The starting design is a 126-residue nanobody that finds no well-defined resting place on its target in the model. That target is a HicB-like antitoxin domain-containing protein from Megalodesulfovibrio gigas. Every structure here, and every gain, loss or tie, is computed rather than measured.

Target sequence: MELTIEFDREDDGRWIAEVPELPGVLVYGVTREEAEDRATALAFRVLAEQIEGGAIHSRQTKTVCFA

Starting nanobody: QVQLQESGGGLVMTGGSLRLSCAVSGRTDRIATAAWFRQAPGKEREFVSGMEFLFGNTYSADSVKDRFTISRDKTKNTVYLQMNSLKPEDTAVYYCAARRAFIDDDPYVAKGYDYWGQGTQVTVSS

Predicted structure:
């Protein structure tokens, strides 16, 4: 599974990190690194919920790569 | 790029019910959280109830948590506020708000919300 982290800035200087392959994974951070870490953590939480809910099989996530 | 339109407000007697609707249009794929706020005359705008869309967690102010329920219809891009057991102190203009970011902090602060509707009046009479 290959995921992407896209970055942007709000007008107030906050960093935005978004994982477009997982709709709704969009977070803020004070720094780019913080936003990246929060997006990565949230992405794993979403994948965990999808596996538990049966939307995907754990075999589909044996390798997760962020580009 | 996101537009919010409230409807369903009106006049209702104490103990009555109303359901507010918030139609979301535009880049609806860029919304992670929606909430309802309200503002009574002469008061500050206050948080009522909110919902994050990833896991479906909901949040409500203590004053309404047993009476109001937030929900969403994904297929219609609409967020609802079901208001039961209404009281005169619930009289206010109700605003729908939305934010791009997943909410993992305090949902109660209006400043964290990017998009706002025009508001719908709810009046609860004795």
């Amino acid at each position: 599974m290959e995921l992407t982290i896209e970055f942007d800035r709000e007008d107030d200087g906050r960093w935005i990190a978004e994982v477009p392959e997982l709709p709704g994974v969009l977070v803020y951070g004070v720094t780019r690194e913080e936003a990246e870490d929060r997006a990565t953590a949230l992405a794993f939480r979403v994948l965990a919920e999808q596996i538990e809910g049966g939307a995907i099989h754990s075999r589909q996530t044996k390798t997760v790569c962020f580009a | 790029q996101v537009q919010l339109q409230e409807s369903g407000g009106g006049l209702v007697m104490t103990g009555g019910s109303l359901r507010l609707s918030c139609a979301v249009s535009g880049r609806t794929d860029r919304i992670a959280t929606a909430a309802w706020f309200r503002q009574a005359p002469g008061k500050e705008r206050e948080f009522v109830s909110g919902m994050e869309f990833l896991f479906g967690n909901t949040y409500s102010a203590d004053s309404v948590k047993d009476r109001f329920t937030i929900s969403r219809d994904k297929t219609k891009n609409t967020v609802y506020l079901q208001m039961n057991s209404l009281k005169p102190e619930d009289t206010a203009v109700y605003y729908c708000a939305a934010r791009r970011a997943f909410i993992d902090d305090d949902p109660y602060v209006a400043k964290g919300y990017d998009y706002w509707g025009q508001g719908t009046q709810v009046t609860v009479s004795s």

Residues are numbered sequentially along each chain, with no antibody scheme. Each round makes substitutions in the running best binder, which at first is this nanobody.

What would you expect from L54P+A101S, in the binder's CDR2 and CDR3 loops? Expect weaker binding. Proline restricts the backbone and serine adds polarity, but neither design has a reliable pose, so contacts cannot explain the loss. The starting design stays.

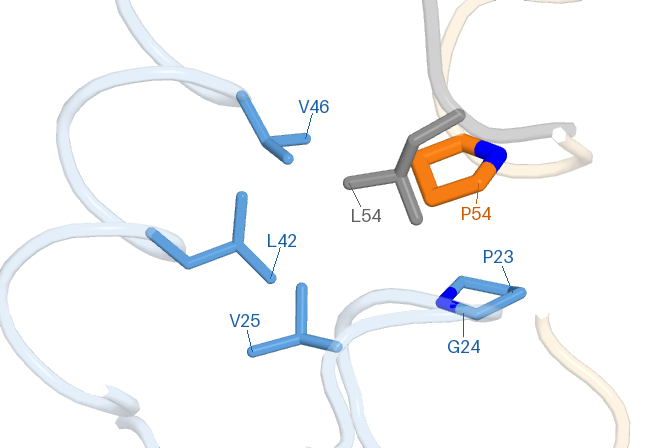
L54P near target Gly24, Leu42 and Val46, with the old side chain gray, the new one orange and target residues blue. Here and below, any dashes link polar atoms that lie close in one sampled model; the text goes by what most predictions agree on, which may be fewer bonds.

Is F102M+D114E, both in CDR3, better, worse or a tie? Worse, by prediction. An aromatic ring becomes a flexible chain and an acid grows longer, but the binder's placement remains too uncertain to suggest why this hurts. Neither is kept.

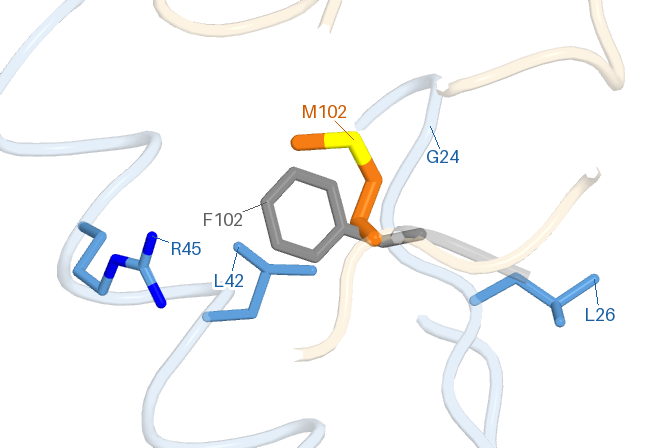
F102M near target Leu26, Leu42 and Arg45.

Does A32N+V109D affect how the binder binds? It seems to: predicted binding improves, and a definite pose emerges. Binder Asn32, in CDR1, only brushes target Gly24 and Leu26, while Asp109, in CDR3, makes no lasting contact. The benefit may be indirect, perhaps through loop shape, and neither substitution can claim it alone. This variant becomes the running best.

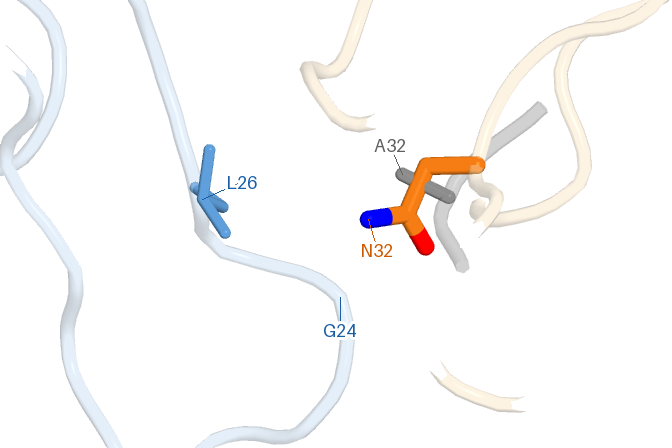
A32N beside target Gly24 and Leu26.

Which binds more strongly, R30K+A101Y+F102T or the running best? The running best, by a wide predicted margin. There, binder Ala101 lies against target Leu26, Val27 and Tyr28, while binder Phe102 pairs its backbone with that of Leu26 through a hydrogen bond and rests on target Leu42. Arg30, in CDR1, only grazes target Glu18 and Leu26. The variant loses its clear pose, possibly because tyrosine crowds the target strand or threonine covers too little of Leu42.

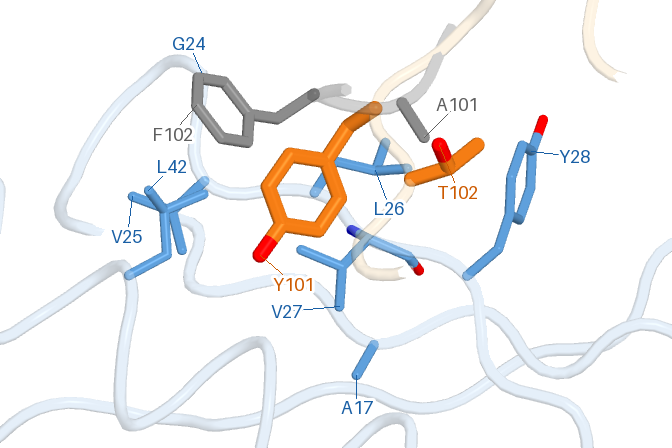
A101Y+F102T laid onto the earlier pose, near target Leu26, Val27, Tyr28 and Leu42.

How does F55E+R100K compare with the running best in affinity? It is predicted to fall far short, with no settled placement. Phe55, in CDR2, normally covers Leu42, Arg45, Val46 and Glu49 on a target helix, and Arg100, in CDR3, forms a salt bridge with target Glu10. Glutamate would bring charge onto a largely nonpolar patch beside another acid, and lysine has less reach than arginine. Either could contribute.

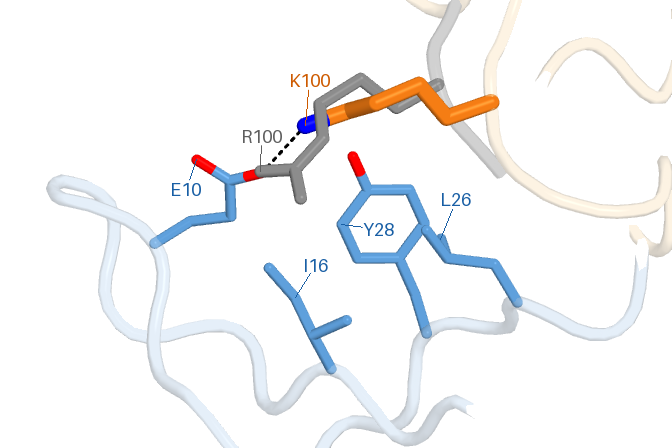
R100K near target Glu10, Ile16, Leu26 and Tyr28.

Will N32H+F102M let the binder engage more strongly? No, much less strongly in the model. With the pose now uncertain, neither binder Asn32's light touch nor binder Phe102's hold on target Leu26 and Leu42 has a clear replacement. Methionine may be a poor stand-in for a flat ring, though the bulkier histidine could also matter.

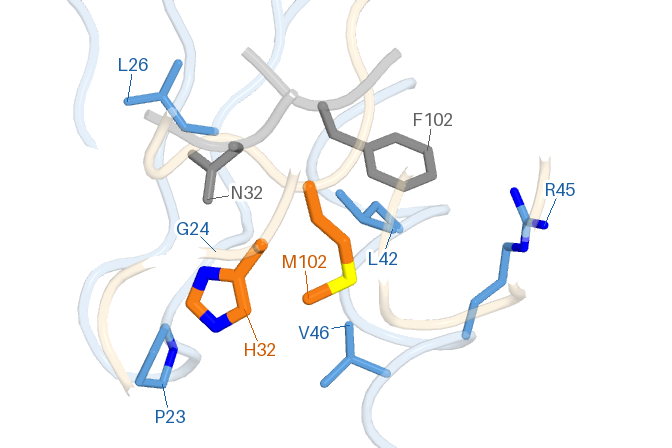
N32H+F102M near target Gly24, Leu26 and Leu42.

What should happen with L54G+D105R+D114A? Expect much weaker binding and no dependable pose. In the running best, binder Leu54 sits against target Gly24, Leu42 and Val46, and binder Asp114 makes a salt bridge to target Arg14 and a hydrogen bond to Tyr28. Glycine and alanine strip away the groups involved. Binder Asp105 skims target Arg38, so arginine there might add repulsion.

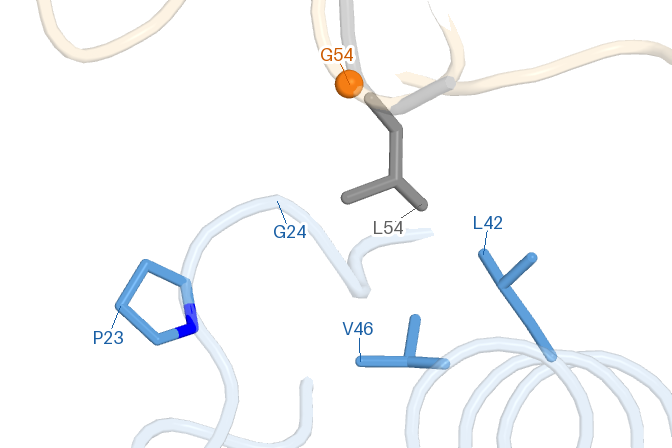
L54G laid onto the earlier pose, near target Gly24, Leu42 and Val46.

Would you call L54F+R100Y+D114E better, worse or a tie? Far worse, as modelled, and the pose again becomes unclear. Tyrosine cannot reproduce binder Arg100's salt bridge to target Glu10. Glutamate keeps binder Asp114's charge but may misalign it with target Arg14 and Tyr28, and phenylalanine adds bulk beside the helix. These effects cannot be separated.

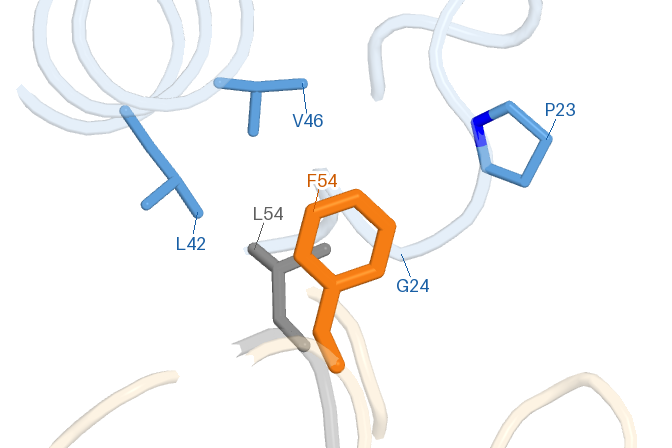
L54F laid onto the earlier pose, near target Gly24, Leu42 and Val46.

Does R99S, in CDR3, make a difference? Apparently so: computed binding improves. Binder Arg99 leans on target Tyr28, whereas serine hardly reaches it, and binder Lys111 gains a backbone hydrogen bond to target Arg14. Removing a long, positive side chain may let the loop settle more comfortably. R99S joins the running best.

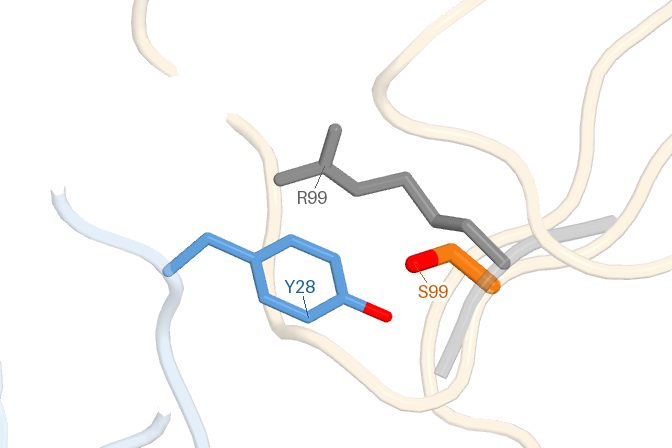
R99S beside target Tyr28.

Which ranks higher, L54V+G112L or the running best? Neither; their predicted binding looks equivalent. Binder Val54 keeps target Gly24 but gives up Leu42 and Val46, and Leu112, in CDR3, touches target Arg14 and Tyr28 as faintly as glycine does. A salt bridge from binder Asp105 to target Arg38 also disappears. These contacts seem dispensable or compensated, and the running best stays.

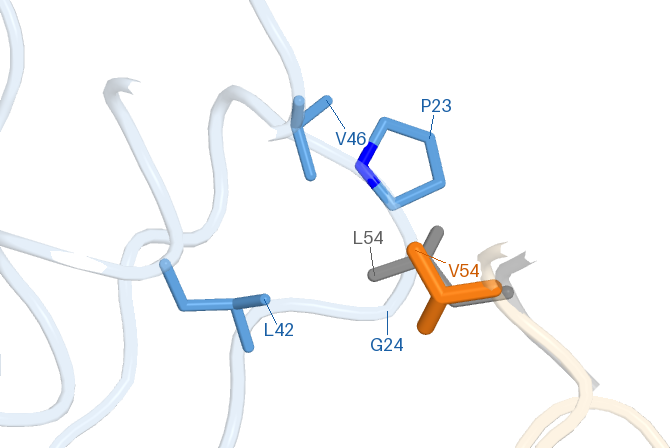
L54V near target Gly24, Leu42 and Val46.

How does the affinity of I31V+F102V compare? It falls far below the running best in the prediction. Position 31, in CDR1, makes no stable contact with either side chain, and binder Val102 retains phenylalanine's backbone bond to target Leu26 and its packing on Leu42. The contacts do not explain this drop.

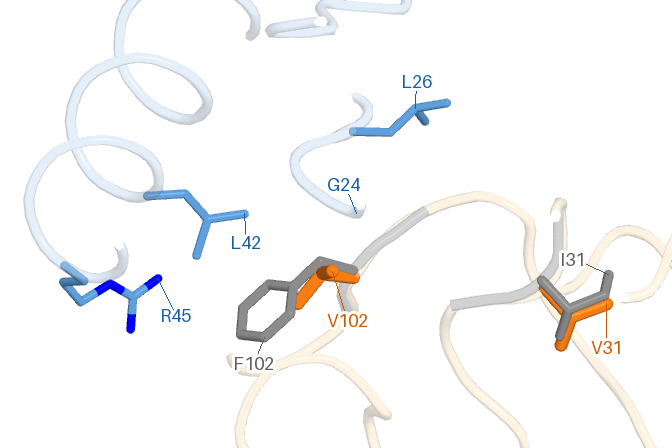
I31V+F102V with target Gly24, Leu26, Leu42 and Arg45.

Will F55K+S99W+R100W tighten the binder's grip? No, the predicted grip is far weaker, with no clear pose. Lysine puts a positive charge where binder Phe55 meets the helix bearing target Arg45. Tryptophans replace binder Ser99, which just reaches target Tyr28, and binder Arg100, which pairs with target Glu10 and rests on Leu26. Repulsion, crowding and the missing salt bridge are all plausible causes.

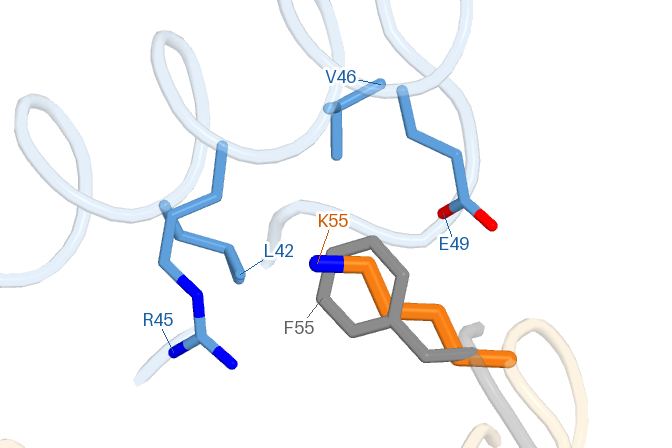
F55K laid onto the earlier pose, near target Leu42, Arg45, Val46 and Glu49.

What would you anticipate from F55V+G112F? Expect much weaker binding, with the placement unresolved. Valine is nonpolar but probably too short to span the helix patch under binder Phe55. The new ring replacing binder Gly112, at the edge of target Arg14 and Tyr28, may share the blame.

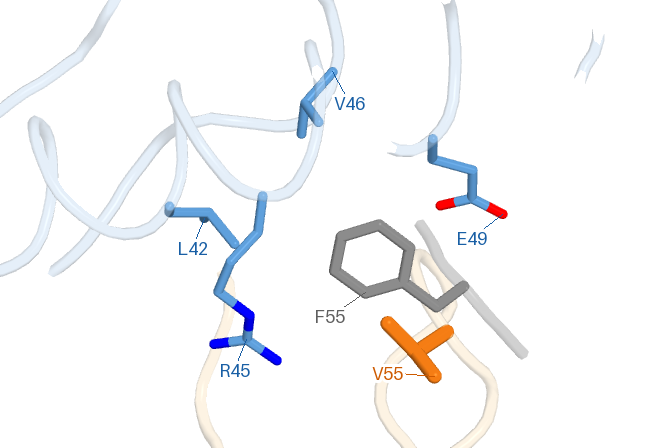
F55V near target Leu42, Arg45, Val46 and Glu49.

Is L54F+G112Y a gain, a loss or a tie? A predicted loss. Binder Tyr112 packs against target Arg14 and Tyr28, which glycine scarcely meets. However, binder Phe54 trades target Gly24 and Leu42 for Glu49, keeping Val46. Binder Phe55, Arg100 and Ala101 also lose their packing on target Leu42, Leu26 and Val27, respectively. The added bulk may push the central contacts out of place.

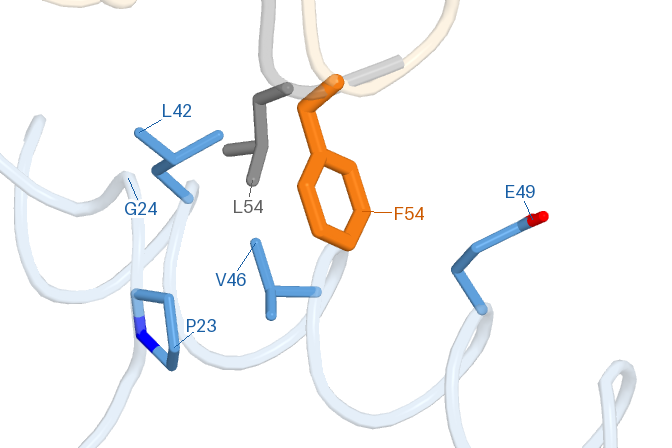
L54F near target Gly24, Leu42, Val46 and Glu49.

Does F55H+R100L alter binding? It seems to: modelled binding weakens sharply, and no firm pose remains. Histidine offers the target helix a smaller, more polar ring than binder Phe55. Leucine might mimic binder Arg100's packing on target Leu26, but cannot pair with Glu10. Either shortfall could matter.

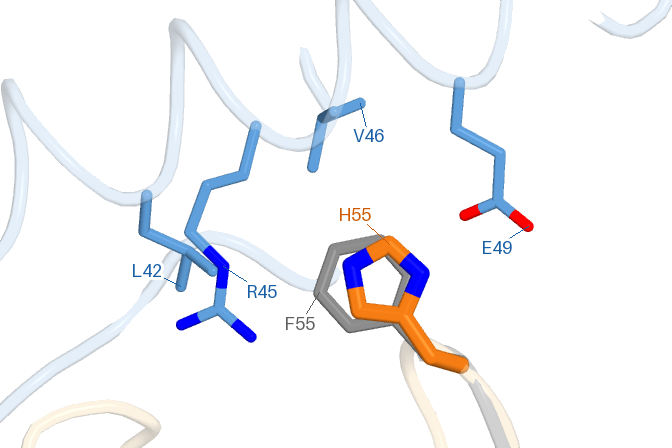
F55H laid onto the earlier pose, near target Leu42, Arg45, Val46 and Glu49.

Which holds the target more tightly, E52D or the running best? The running best, according to the prediction. Neither acid at this CDR2 position contacts the target consistently, and binder Asn32 even gains a hydrogen bond to the backbone of target Gly24. The contacts leave the loss unexplained, though glutamate's length might matter within the binder.

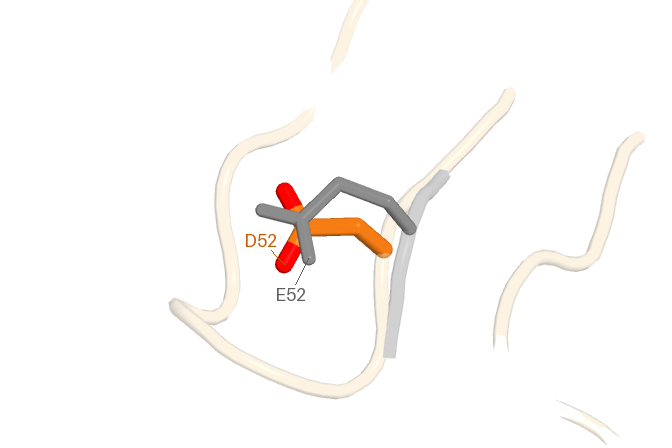
E52D, with no target residue close enough to draw.

How does D104E+A110E, both in CDR3, measure up in affinity? It is predicted to outperform the running best, and both substitutions are kept. Binder Glu104 preserves aspartate's salt bridge with target Arg45, while position 110 still has no steady partner. Binder Arg100 stops packing on target Leu26, and binder Asp105 loses its bridge to target Arg38. The longer acid may reach Arg45 more easily, but the contacts do not establish a cause.

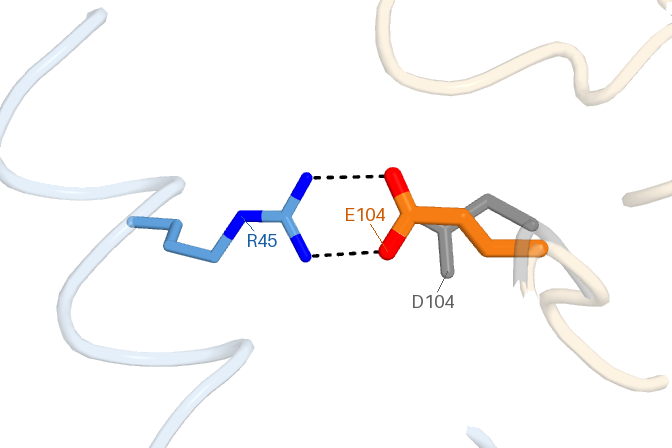
D104E beside target Arg45.

Will L54V+P107I+G112L let the binder engage more strongly? Yes, in the model, and all three are kept. Binder Val54 again retains target Gly24 while releasing Leu42 and Val46. Binder Leu112 now packs on target Tyr28, where glycine makes only glancing contact, although binder Lys111 loses its backbone bond to target Arg14. Position 107, in CDR3, has no steady contact before or after. Since L54V+G112L only ties in its earlier round, the difference may lie in replacing the proline, in the D104E+A110E background, or in both.

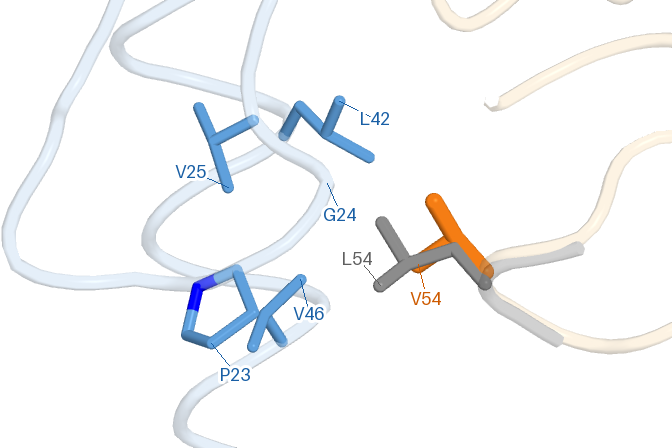
L54V near target Gly24, Val25, Leu42 and Val46.

The overall best therefore carries A32N+L54V+R99S+D104E+P107I+V109D+A110E+G112L. It has a confidently modelled interface and is predicted to bind far better than the start.

Final sequence: QVQLQESGGGLVMTGGSLRLSCAVSGRTDRINTAAWFRQAPGKEREFVSGMEFVFGNTYSADSVKDRFTISRDKTKNTVYLQMNSLKPEDTAVYYCAASRAFIEDDIYDEKLYDYWGQGTQVTVSS

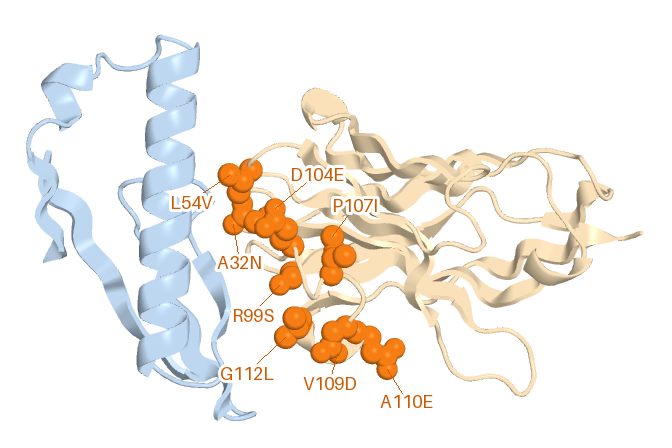
The whole final complex, with the target pale blue, the binder pale orange and side chains that differ from the start as orange spheres.

The predictions favor a binder that covers the target's strand and neighboring helix with well-fitted nonpolar groups. Binder Phe55 spans target Leu42, Arg45, Val46 and Glu49. Small binder Ala101 fits against target Leu26 through Tyr28, and binder Phe102 combines backbone pairing to Leu26 with packing on Leu42. Complementary charges surround this core: binder Arg100 for target Glu10, binder Glu104 for target Arg45, and binder Asp114 for target Arg14. Asp114 also hydrogen-bonds to target Tyr28, though it lies near the like charge of Glu10.

At the edges, the predictions favor serine over arginine at binder position 99, and they accommodate Asn32 and Val54 against target Gly24, and binder Leu112 against target Tyr28. They disfavor shortening binder Glu52, and they disfavor variants that put glycine, proline or phenylalanine at position 54 or replace Phe55, Arg100, Ala101, Phe102 or Asp114. Most of those warnings come from combined substitutions, so they support preserving the core as a whole more firmly than any one side chain.